Student: Which surface of the target, Methyltransferase type 12 from Candidatus Pelagibacterales, does this nanobody cover? I have the two starting sequences, each numbered sequentially along the chain shown.
Target sequence: MKYPGAELDNFDKATIWRKYIFFQIKKFIKGNVLEVGAGIGSFTNNYKNLPNKITLSEIDQENLSLIKKKFKDANINFTGDLTKNIKRNFDTIMYLNVLEHIEDDTKEINEAFQKLNPGGFLVILVPAHNNLYSEFDKAIGHFRRYEIKYFRNLKVNNSKLIKLNFLDSAGYFLYYINKIFFKKEVYPSKLKIYIWDKFFTPITFILDKILFYKFGKNILYVIQKSDT
Starting nanobody, the first parent sequence: QVQLVESGGGLVQAGGSLRLSCAASGSISRIVQMGWYRQAPGKQRELVAVITKGGLTTYADSVEGRSTISSDNAKNTVYLQLSSLKPEDTAVYYCNALKLLGLSGPEFRDYWGQGTQVTVSS

In silico complex, binder last:
Amino acid sequence: MKYPGAELDNFDKATIWRKYIFFQIKKFIKGNVLEVGAGIGSFTNNYKNLPNKITLSEIDQENLSLIKKKFKDANINFTGDLTKNIKRNFDTIMYLNVLEHIEDDTKEINEAFQKLNPGGFLVILVPAHNNLYSEFDKAIGHFRRYEIKYFRNLKVNNSKLIKLNFLDSAGYFLYYINKIFFKKEVYPSKLKIYIWDKFFTPITFILDKILFYKFGKNILYVIQKSDT
Amino acid sequence: QVQLVESGGGLVQAGGSLRLSCAASGSISRIVQMGWYRQAPGKQRELVAVITKGGLTTYADSVEGRSTISSDNAKNTVYLQLSSLKPEDTAVYYCNALKLLGLSGPEFRDYWGQGTQVTVSS
Repeated sequence: MKYPGAELDNFDKATIWRKYIFFQIKKFIKGNVLEVGAGIGSFTNNYKNLPNKITLSEIDQENLSLIKKKFKDANINFTGDLTKNIKRNFDTIMYLNVLEHIEDDTKEINEAFQKLNPGGFLVILVPAHNNLYSEFDKAIGHFRRYEIKYFRNLKVNNSKLIKLNFLDSAGYFLYYINKIFFKKEVYPSKLKIYIWDKFFTPITFILDKILFYKFGKNILYVIQKSDT
Repeated sequence: QVQLVESGGGLVQAGGSLRLSCAASGSISRIVQMGWYRQAPGKQRELVAVITKGGLTTYADSVEGRSTISSDNAKNTVYLQLSSLKPEDTAVYYCNALKLLGLSGPEFRDYWGQGTQVTVSS
């Protein structure tokens, strides 16, 4: 049966991309870890076997039930709570493609930062470039894409900037080409996602380094809480 | 689990109008699109209209100009108004919801209602 939204049953989407993200942030994953907006746990697969104490936060009850089943482990905790309502602190808090879904993003950043132990890391990955805001972004409820200056100018008390750079230069150039030359489909086809992940993500691993992380479809932002 | 409940189907004379409703319940926080598909006897299921979370609408050519899709986010309900109905519009109409499963590498799942019969008499 052919209709929009039909699934290919047998492949995990964007696995190389998630491995690339893990490569970029693995040194910040320490101690007691919170992953906000864990979804169905696709990124979690990359670090689940580390000796960290892991908490996965997911507000969607169906996805929460799925990850509880998927990750039955003594070191993994699950919550449906928003970050501000979690009653404990963490050494690492990750927002991977989550913040753009939150209307008051600056408030969320400050609330998450308050949940860090001294020396802890807040890790944020978001879509870049306001001029690339598309029908896809609108359709899935993104409030915005980000300019790097937003993070450069962001003041978070007792924080130290550790990393602020672009990722996915190959995806950036593909997205620009697609926007100019192709009919705007709202949702990318599964084939386009597969080609991007399997073919262009390995290219972006090299290209990002060559370009000194100065171009990309995403921004990686990492801040550390002071040791006091 | 997402549950979709259609209503508003029935028998209508050619040239008439009909309003279909679909209410979503359950784990709906990441639904990013809702809409309507239809399947006539012996035919494949086909798109009628969709509306995204951001308000973008898309219509099949066969109903463009005589259909309107809208949403009421407070009730988690999507409506399809069909007018100038033709016997060819006779089909089972299915509500569809598209749910975003993963934020960092977009993955989607479709959910379907049980269907509501629309019959247009000549």

Tutor: It covers a mixed patch built mostly from helices and loops. One side is acidic, with target residues Glu58, Asp60 and Glu62. Another is greasy and aromatic, with Phe136, Ala139, Ile140 and Tyr187. Around these lie Arg18, Lys13, Trp196, Val98 and His101. All three CDRs of the binder take part, CDR3 most of all. Structures and effects alike are computed: each effect rests on a structure prediction model's own score for the interface, not on a measurement.

Student: Start with Lys99Arg, in CDR3. The binder's Lys99 forms salt bridges with target Asp60 and Glu62. If this mutation were the only difference from the parent sequence, would predicted binding remain the same?

Tutor: No, it is predicted to decrease, by a large margin, so the parent sequence stays as it is. Arg99 keeps both salt bridges and also packs against Glu62, but the backbone hydrogen bond from the binder's Gly105 to target Arg18 disappears. Arginine is bulkier than lysine, so it may disturb its surroundings, though the contacts don't fully account for so large a drop.

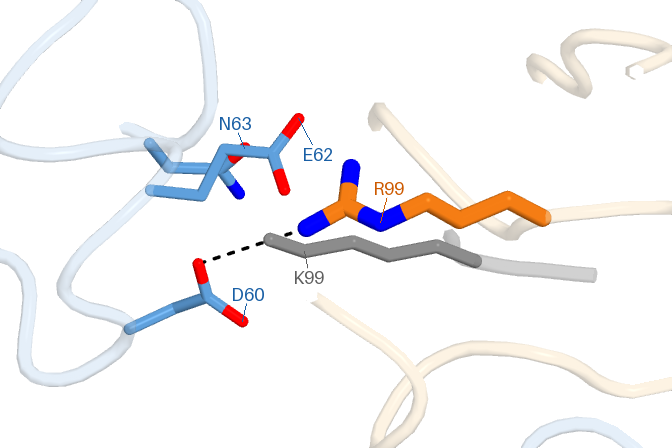
Close-up of Lys99Arg, with the old side chain gray, the new one orange and target residues Asp60, Glu62 and Asn63 blue. Each close-up shows one of several predicted models, with close polar atoms joined by dashes; the text goes by what most predictions agree on, which may be fewer bonds.

Student: The next variant pairs Val32Thr in CDR1 with Lys53Asn in CDR2. Val32 packs against target Ile140 and Tyr187, and its backbone hydrogen-bonds to Tyr187. Lys53 only grazes Ala139, Ile140 and Gly141. If we make both mutations, do we lose modelled affinity?

Tutor: No, we are predicted to gain it, and this variant becomes the parent sequence. Thr32 keeps the old contacts, reaches Ala139 and adds a side-chain hydrogen bond to Tyr187. Asn53 now packs against Ala139. Some contacts around Asp60 are lost, including the hydrogen bond from the binder's Ser29. Threonine's polar group probably helps, since valine's side chain cannot hydrogen-bond, but the two mutations came together and their shares can't be separated.

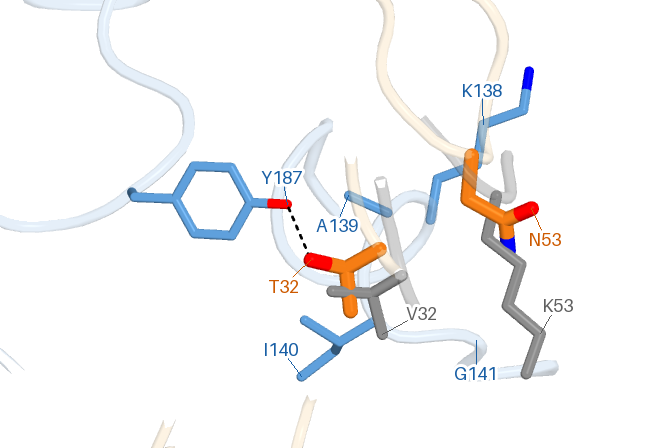
Close-up of Val32Thr and Lys53Asn, with target residues Lys138, Ala139, Ile140, Gly141 and Tyr187.

Student: Now Ser104Asp, in CDR3. Ser104 has only light contact with target Phe43, Leu96 and Asn97. Does the mutation weaken the predicted interaction between the binder and the target?

Tutor: No, the interaction is predicted to tighten, and Asp104 is carried forward. It forms a salt bridge with target Arg18 and packs against Asn97. Two contacts go: the binder's Arg45 leaves Met1, and its Glu107 loses a hydrogen bond to Ser42. The likely reason for the gain is charge, a negative side chain meeting a positive one.

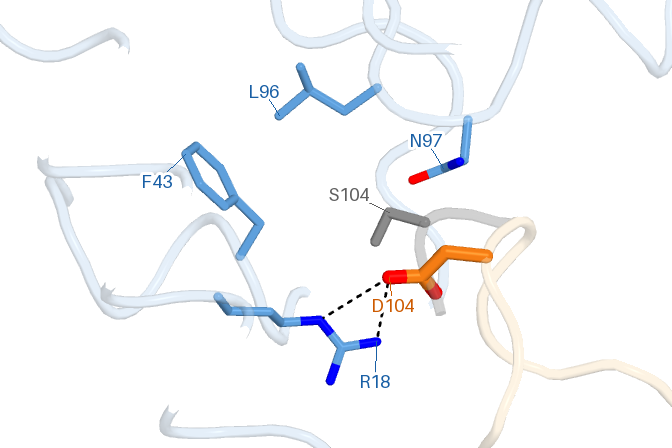
Close-up of Ser104Asp, with target residues Arg18, Phe43, Leu96 and Asn97.

Student: Two positions along CDR3 is Pro106Ile. Pro106 packs against target Lys13 and Ile193. If that were the only difference from the parent sequence, would predicted binding remain the same?

Tutor: No, it is predicted to increase, so Ile106 joins the parent sequence. The new side chain stays on Lys13, leaves Ile193, and packs against Ala14 and Trp196. A flexible nonpolar side chain probably suits this largely greasy spot.

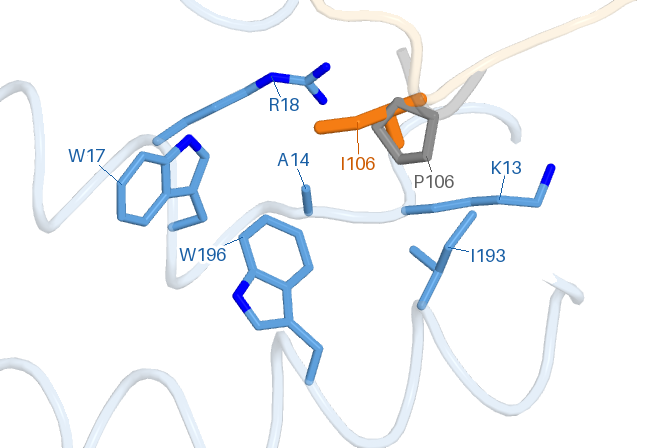
Close-up of Pro106Ile, with target residues Lys13, Ala14, Trp17, Arg18, Ile193 and Trp196.

Student: In CDR2, consider Leu56Ala. Leu56 packs against target Glu135. If we make this mutation, do we lose modelled affinity?

Tutor: No, affinity is predicted to be about the same, and the parent sequence is unchanged. Ala56 makes only slight contact with Glu135 and Val186. A nonpolar leucine probably gains little from a charged neighbor, so trimming it costs little.

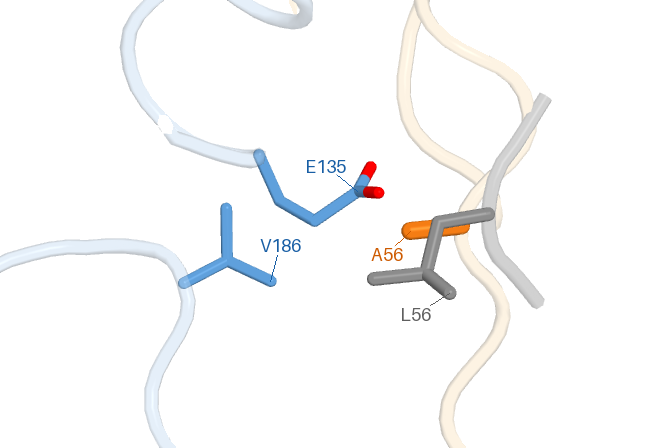
Close-up of Leu56Ala, with target residues Glu135 and Val186.

Student: Another variant combines Thr32Ile with Asp104Glu. Thr32 packs against target Ala139, Ile140 and Tyr187 and hydrogen-bonds to Tyr187 through both backbone and side chain. Asp104 holds its salt bridge with Arg18 and packs against Asn97. Does this pair weaken the predicted interaction?

Tutor: Yes, it is predicted to weaken it greatly, and the parent sequence stands. Ile32 keeps the packing and the backbone hydrogen bond but loses the side-chain one, which isoleucine cannot make. Glu104 keeps both of Asp104's contacts. Elsewhere, the binder's Phe108 comes away from Phe136 and Ile140. The lost hydrogen bond may contribute, but the variant cannot say which mutation does the harm.

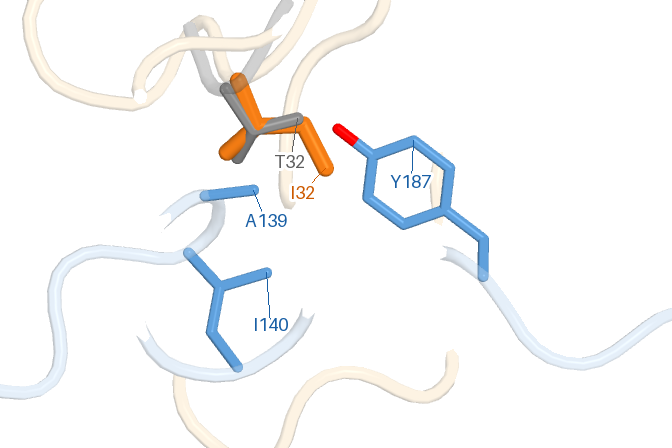
Close-up of Thr32Ile, with target residues Ala139, Ile140 and Tyr187.

Student: Leu103Lys is next, in CDR3. Leu103 packs against target Val98 and His101, and its backbone hydrogen-bonds to His101. If this were the only difference from the parent sequence, would predicted binding remain the same?

Tutor: No, it is predicted to decrease, and Leu103 stays. Lys103 retains all of those contacts, and the backbone of the binder's Gln1 even gains a hydrogen bond to Glu62. The probable cost is putting a positive charge where a nonpolar side chain sat beside Val98.

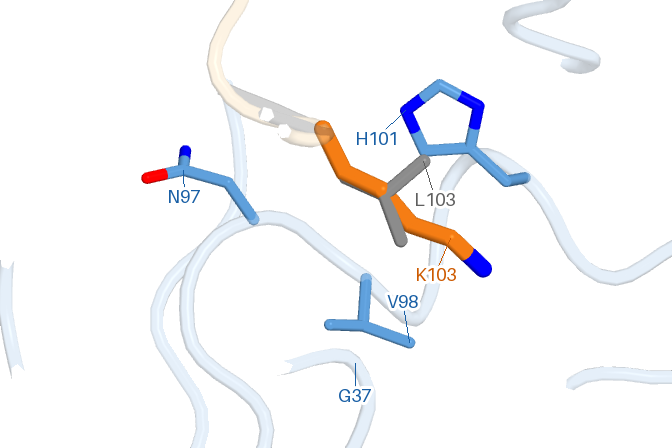
Close-up of Leu103Lys, with target residues Gly37, Asn97, Val98 and His101.

Student: Take Gly54Thr in CDR2 together with Leu98Ser in CDR3. Gly54 just brushes target Lys138 and Ala139, while Leu98 packs against Tyr187. If we make both, do we lose modelled affinity?

Tutor: Yes, affinity is predicted to fall sharply, and neither mutation is kept. Thr54 gains a hydrogen bond to Glu135 and packs against Lys138, and the binder's Asn53 gains one to the backbone of Ala139. Against that, Ser98 has no lasting contact with the target, and the binder's Thr52 no longer packs against Ala139. A small polar serine is probably a poor stand-in for leucine beside an aromatic ring, but the blame can't be divided with certainty.

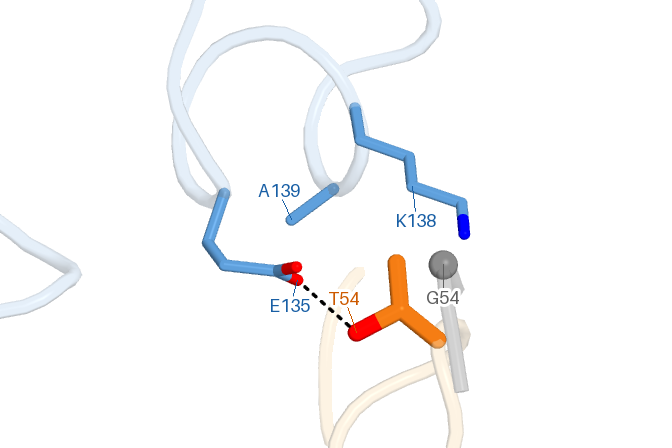
Close-up of Gly54Thr, with target residues Glu135, Lys138 and Ala139.

Student: Back to position 103, this time with Leu103Trp. The leucine still has its packing on Val98 and His101 and its backbone hydrogen bond to His101. Does the mutation weaken the predicted interaction?

Tutor: No, the interaction is predicted to be essentially unaffected, so the parent sequence keeps leucine. Trp103 preserves the old contacts, packs against Gly37, Glu58 and Ile59 as well, and hydrogen-bonds to Glu58. The large, mostly nonpolar side chain seems to be tolerated, but the contacts don't show why the additions bring no predicted gain.

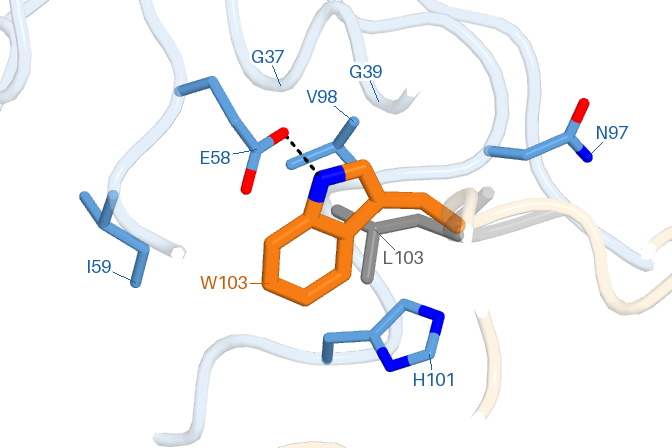
Close-up of Leu103Trp, with target residues Gly37, Gly39, Glu58, Ile59, Asn97, Val98 and His101.

Student: What about Ile106Leu? Ile106 packs against target Lys13, Ala14 and Trp196. If this were the only difference from the parent sequence, would predicted binding remain the same?

Tutor: Yes, it is predicted to remain about the same, and Ile106 stays. Leu106 keeps only the packing against Trp196. The two side chains are equal in size and both nonpolar, which probably makes them near equivalents here.

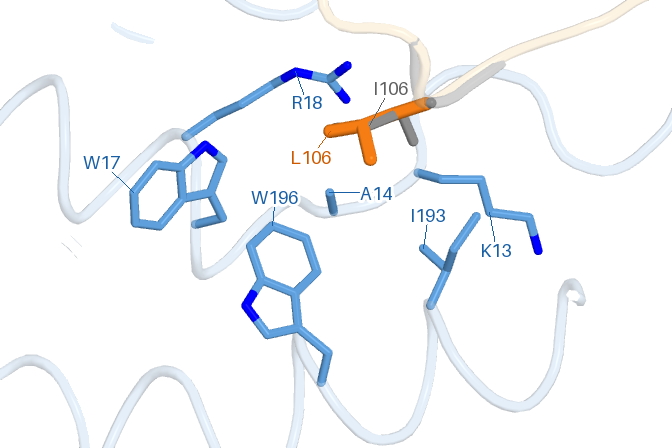
Close-up of Ile106Leu, with target residues Lys13, Ala14, Trp17, Arg18, Ile193 and Trp196.

Student: Position 56 again, now Leu56Asn. In the parent sequence, Leu56 packs against Glu135. If we make the mutation, do we lose modelled affinity?

Tutor: No, affinity is predicted to hold about level, and the parent sequence is unchanged. Asn56 packs against Glu135 and Val186, and the backbone of the binder's Gly54 gains a hydrogen bond to Lys138. With alanine also tolerated, this position probably has little need for a nonpolar side chain.

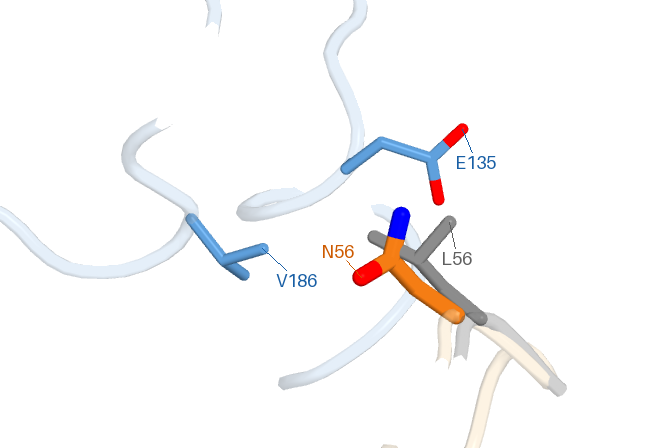
Close-up of Leu56Asn, with target residues Glu135 and Val186.

Student: Phe108Asn is in CDR3, where Phe108 packs against target Phe136, Ile140 and Tyr187. Does it weaken the predicted interaction?

Tutor: Yes, it is predicted to weaken it, and Phe108 remains. Asn108 leaves all three residues and makes only faint contact with Phe11. New contacts arise elsewhere, such as a backbone-to-backbone hydrogen bond between the binder's Leu101 and target Ile40, without making up the difference. Asparagine is smaller and polar, so it probably cannot replace an aromatic ring in a greasy pocket.

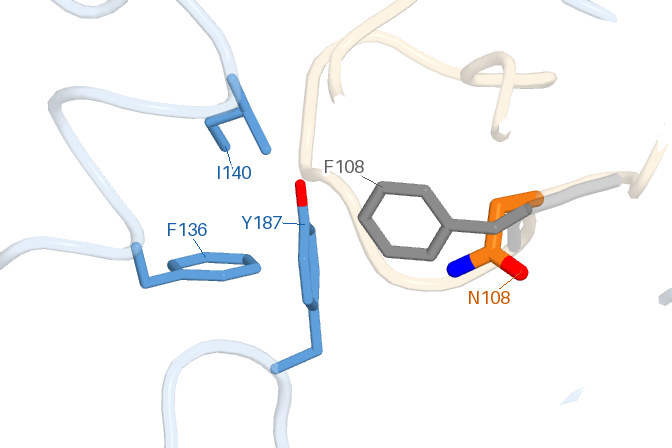
Close-up of Phe108Asn, with target residues Phe136, Ile140 and Tyr187.

Student: Then Gly105Asn, also in CDR3. Gly105 lightly touches target Phe136 and Ile140. If this were the only difference from the parent sequence, would predicted binding remain the same?

Tutor: No, it is predicted to decrease by a large margin, and glycine stays. Asn105 packs against Phe136 and Ile140 and hydrogen-bonds to His142, yet the backbone hydrogen bond from the binder's Leu103 to His101 is lost. Glycine has no side chain, so adding one may push the loop out of a favorable arrangement.

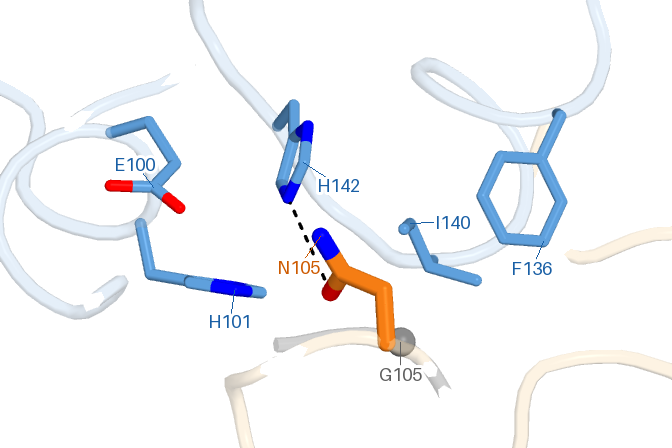
Close-up of Gly105Asn, with target residues Glu100, His101, Phe136, Ile140 and His142.

Student: In CDR1, Ser29Thr changes a residue that has only marginal contact with target Asp60. If we make it, do we lose modelled affinity?

Tutor: No, affinity is predicted to stay about the same, and Ser29 is retained. Thr29 has the same marginal contact. Both side chains are small and carry a hydroxyl, so little changes.

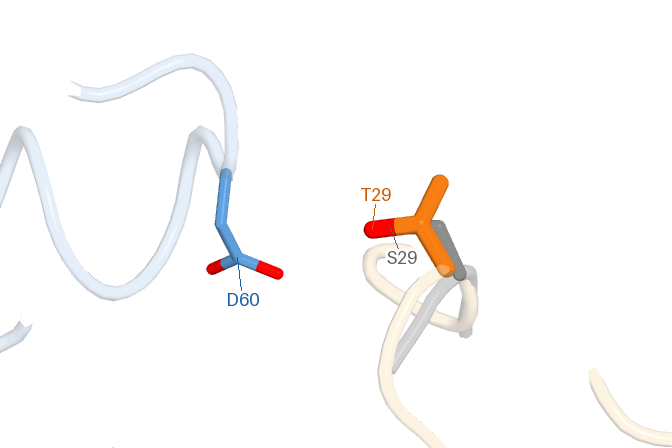
Close-up of Ser29Thr, with target residue Asp60.

Student: Next, Gln33Leu in CDR1 with Thr52Asn in CDR2. Gln33 packs against target Tyr187, and Thr52 against Ala139. Does the pair weaken the predicted interaction?

Tutor: Yes, it is predicted to weaken it greatly, and both original residues stay. Oddly, Leu33 still packs against Tyr187 and Asn52 against Ala139. The binder's Leu56 lets go of Glu135, while its Asn53 gains a hydrogen bond to the backbone of Ala139. These contacts don't explain the drop, nor can it be assigned to either mutation.

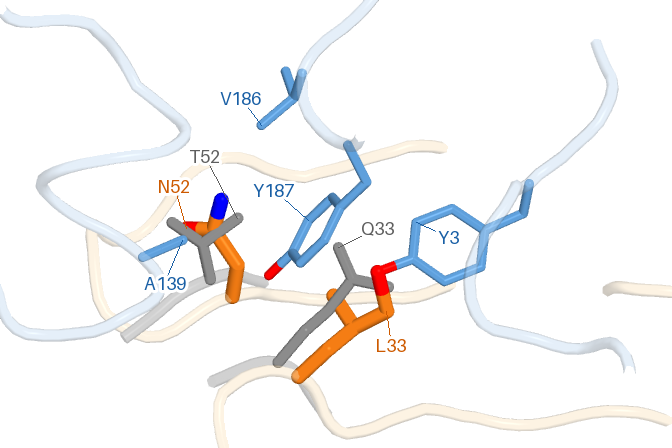
Close-up of Thr52Asn and Gln33Leu, with target residues Tyr3, Ala139, Val186 and Tyr187.

Student: And Gly54Glu with Leu98Ile? Gly54 is barely in contact with Lys138 and Ala139, and Leu98 packs against Tyr187. If these were the only differences from the parent sequence, would predicted binding remain the same?

Tutor: No, it is predicted to decrease greatly, and the parent sequence stands. Glu54 packs against Lys138, but Ile98 loses its hold on the target. The binder's Thr32 also loses its packing and backbone hydrogen bond to Tyr187, and Asn53 its packing on Ala139. Fewer contacts around Tyr187 probably matter, though the two mutations can't be told apart.

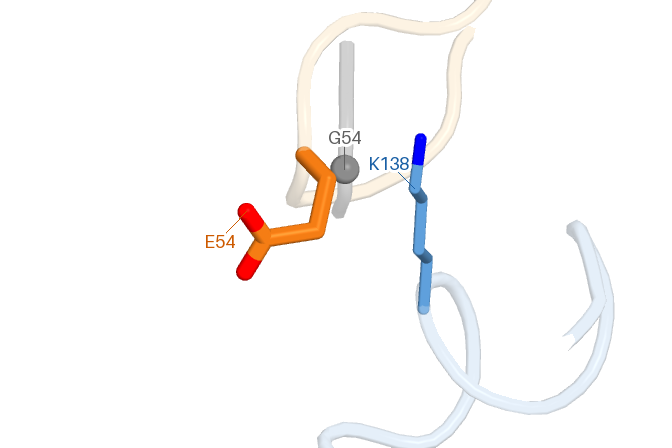
Close-up of Gly54Glu, with target residue Lys138.

Student: Which sequence comes out best overall?

Tutor: The one carrying Val32Thr, Lys53Asn, Ser104Asp and Pro106Ile, which is predicted to bind far better than the starting nanobody.
Final nanobody: QVQLVESGGGLVQAGGSLRLSCAASGSISRITQMGWYRQAPGKQRELVAVITNGGLTTYADSVEGRSTISSDNAKNTVYLQLSSLKPEDTAVYYCNALKLLGLDGIEFRDYWGQGTQVTVSS

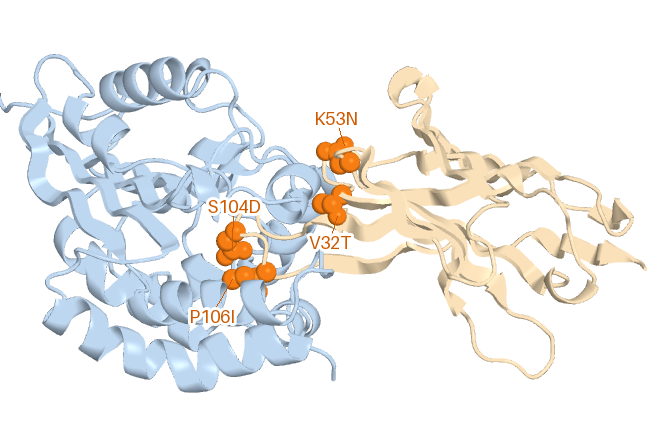
The whole final complex, target pale blue and binder pale orange, with the side chains that differ from the start as orange spheres.

Student: So what does this target want from a binder?

Tutor: The predictions favor matching each part of the patch with its own chemistry, mostly through CDR3. Facing Arg18, they favor an acid at position 104; aspartate is the supported choice, since glutamate was tried only alongside Thr32Ile. Facing Asp60 and Glu62, they favor lysine at 99, and even arginine is disfavored.

Near Trp196, position 106 suits isoleucine or leucine. Beside Val98 and His101, position 103 accepts leucine or tryptophan but not lysine. Against Phe136, Ile140 and Tyr187, phenylalanine at 108 is favored over asparagine. Position 105 is best left as glycine.

Other lessons are less certain because mutations came in pairs. Threonine at 32, asparagine at 53 and leucine at 98 look worth keeping, as do Gln33, Thr52 and Gly54. Positions 29 and 56 tolerate the changes tried. Above all, avoid judging a mutation by its contact count: several variants keep or add contacts and are still predicted to bind worse.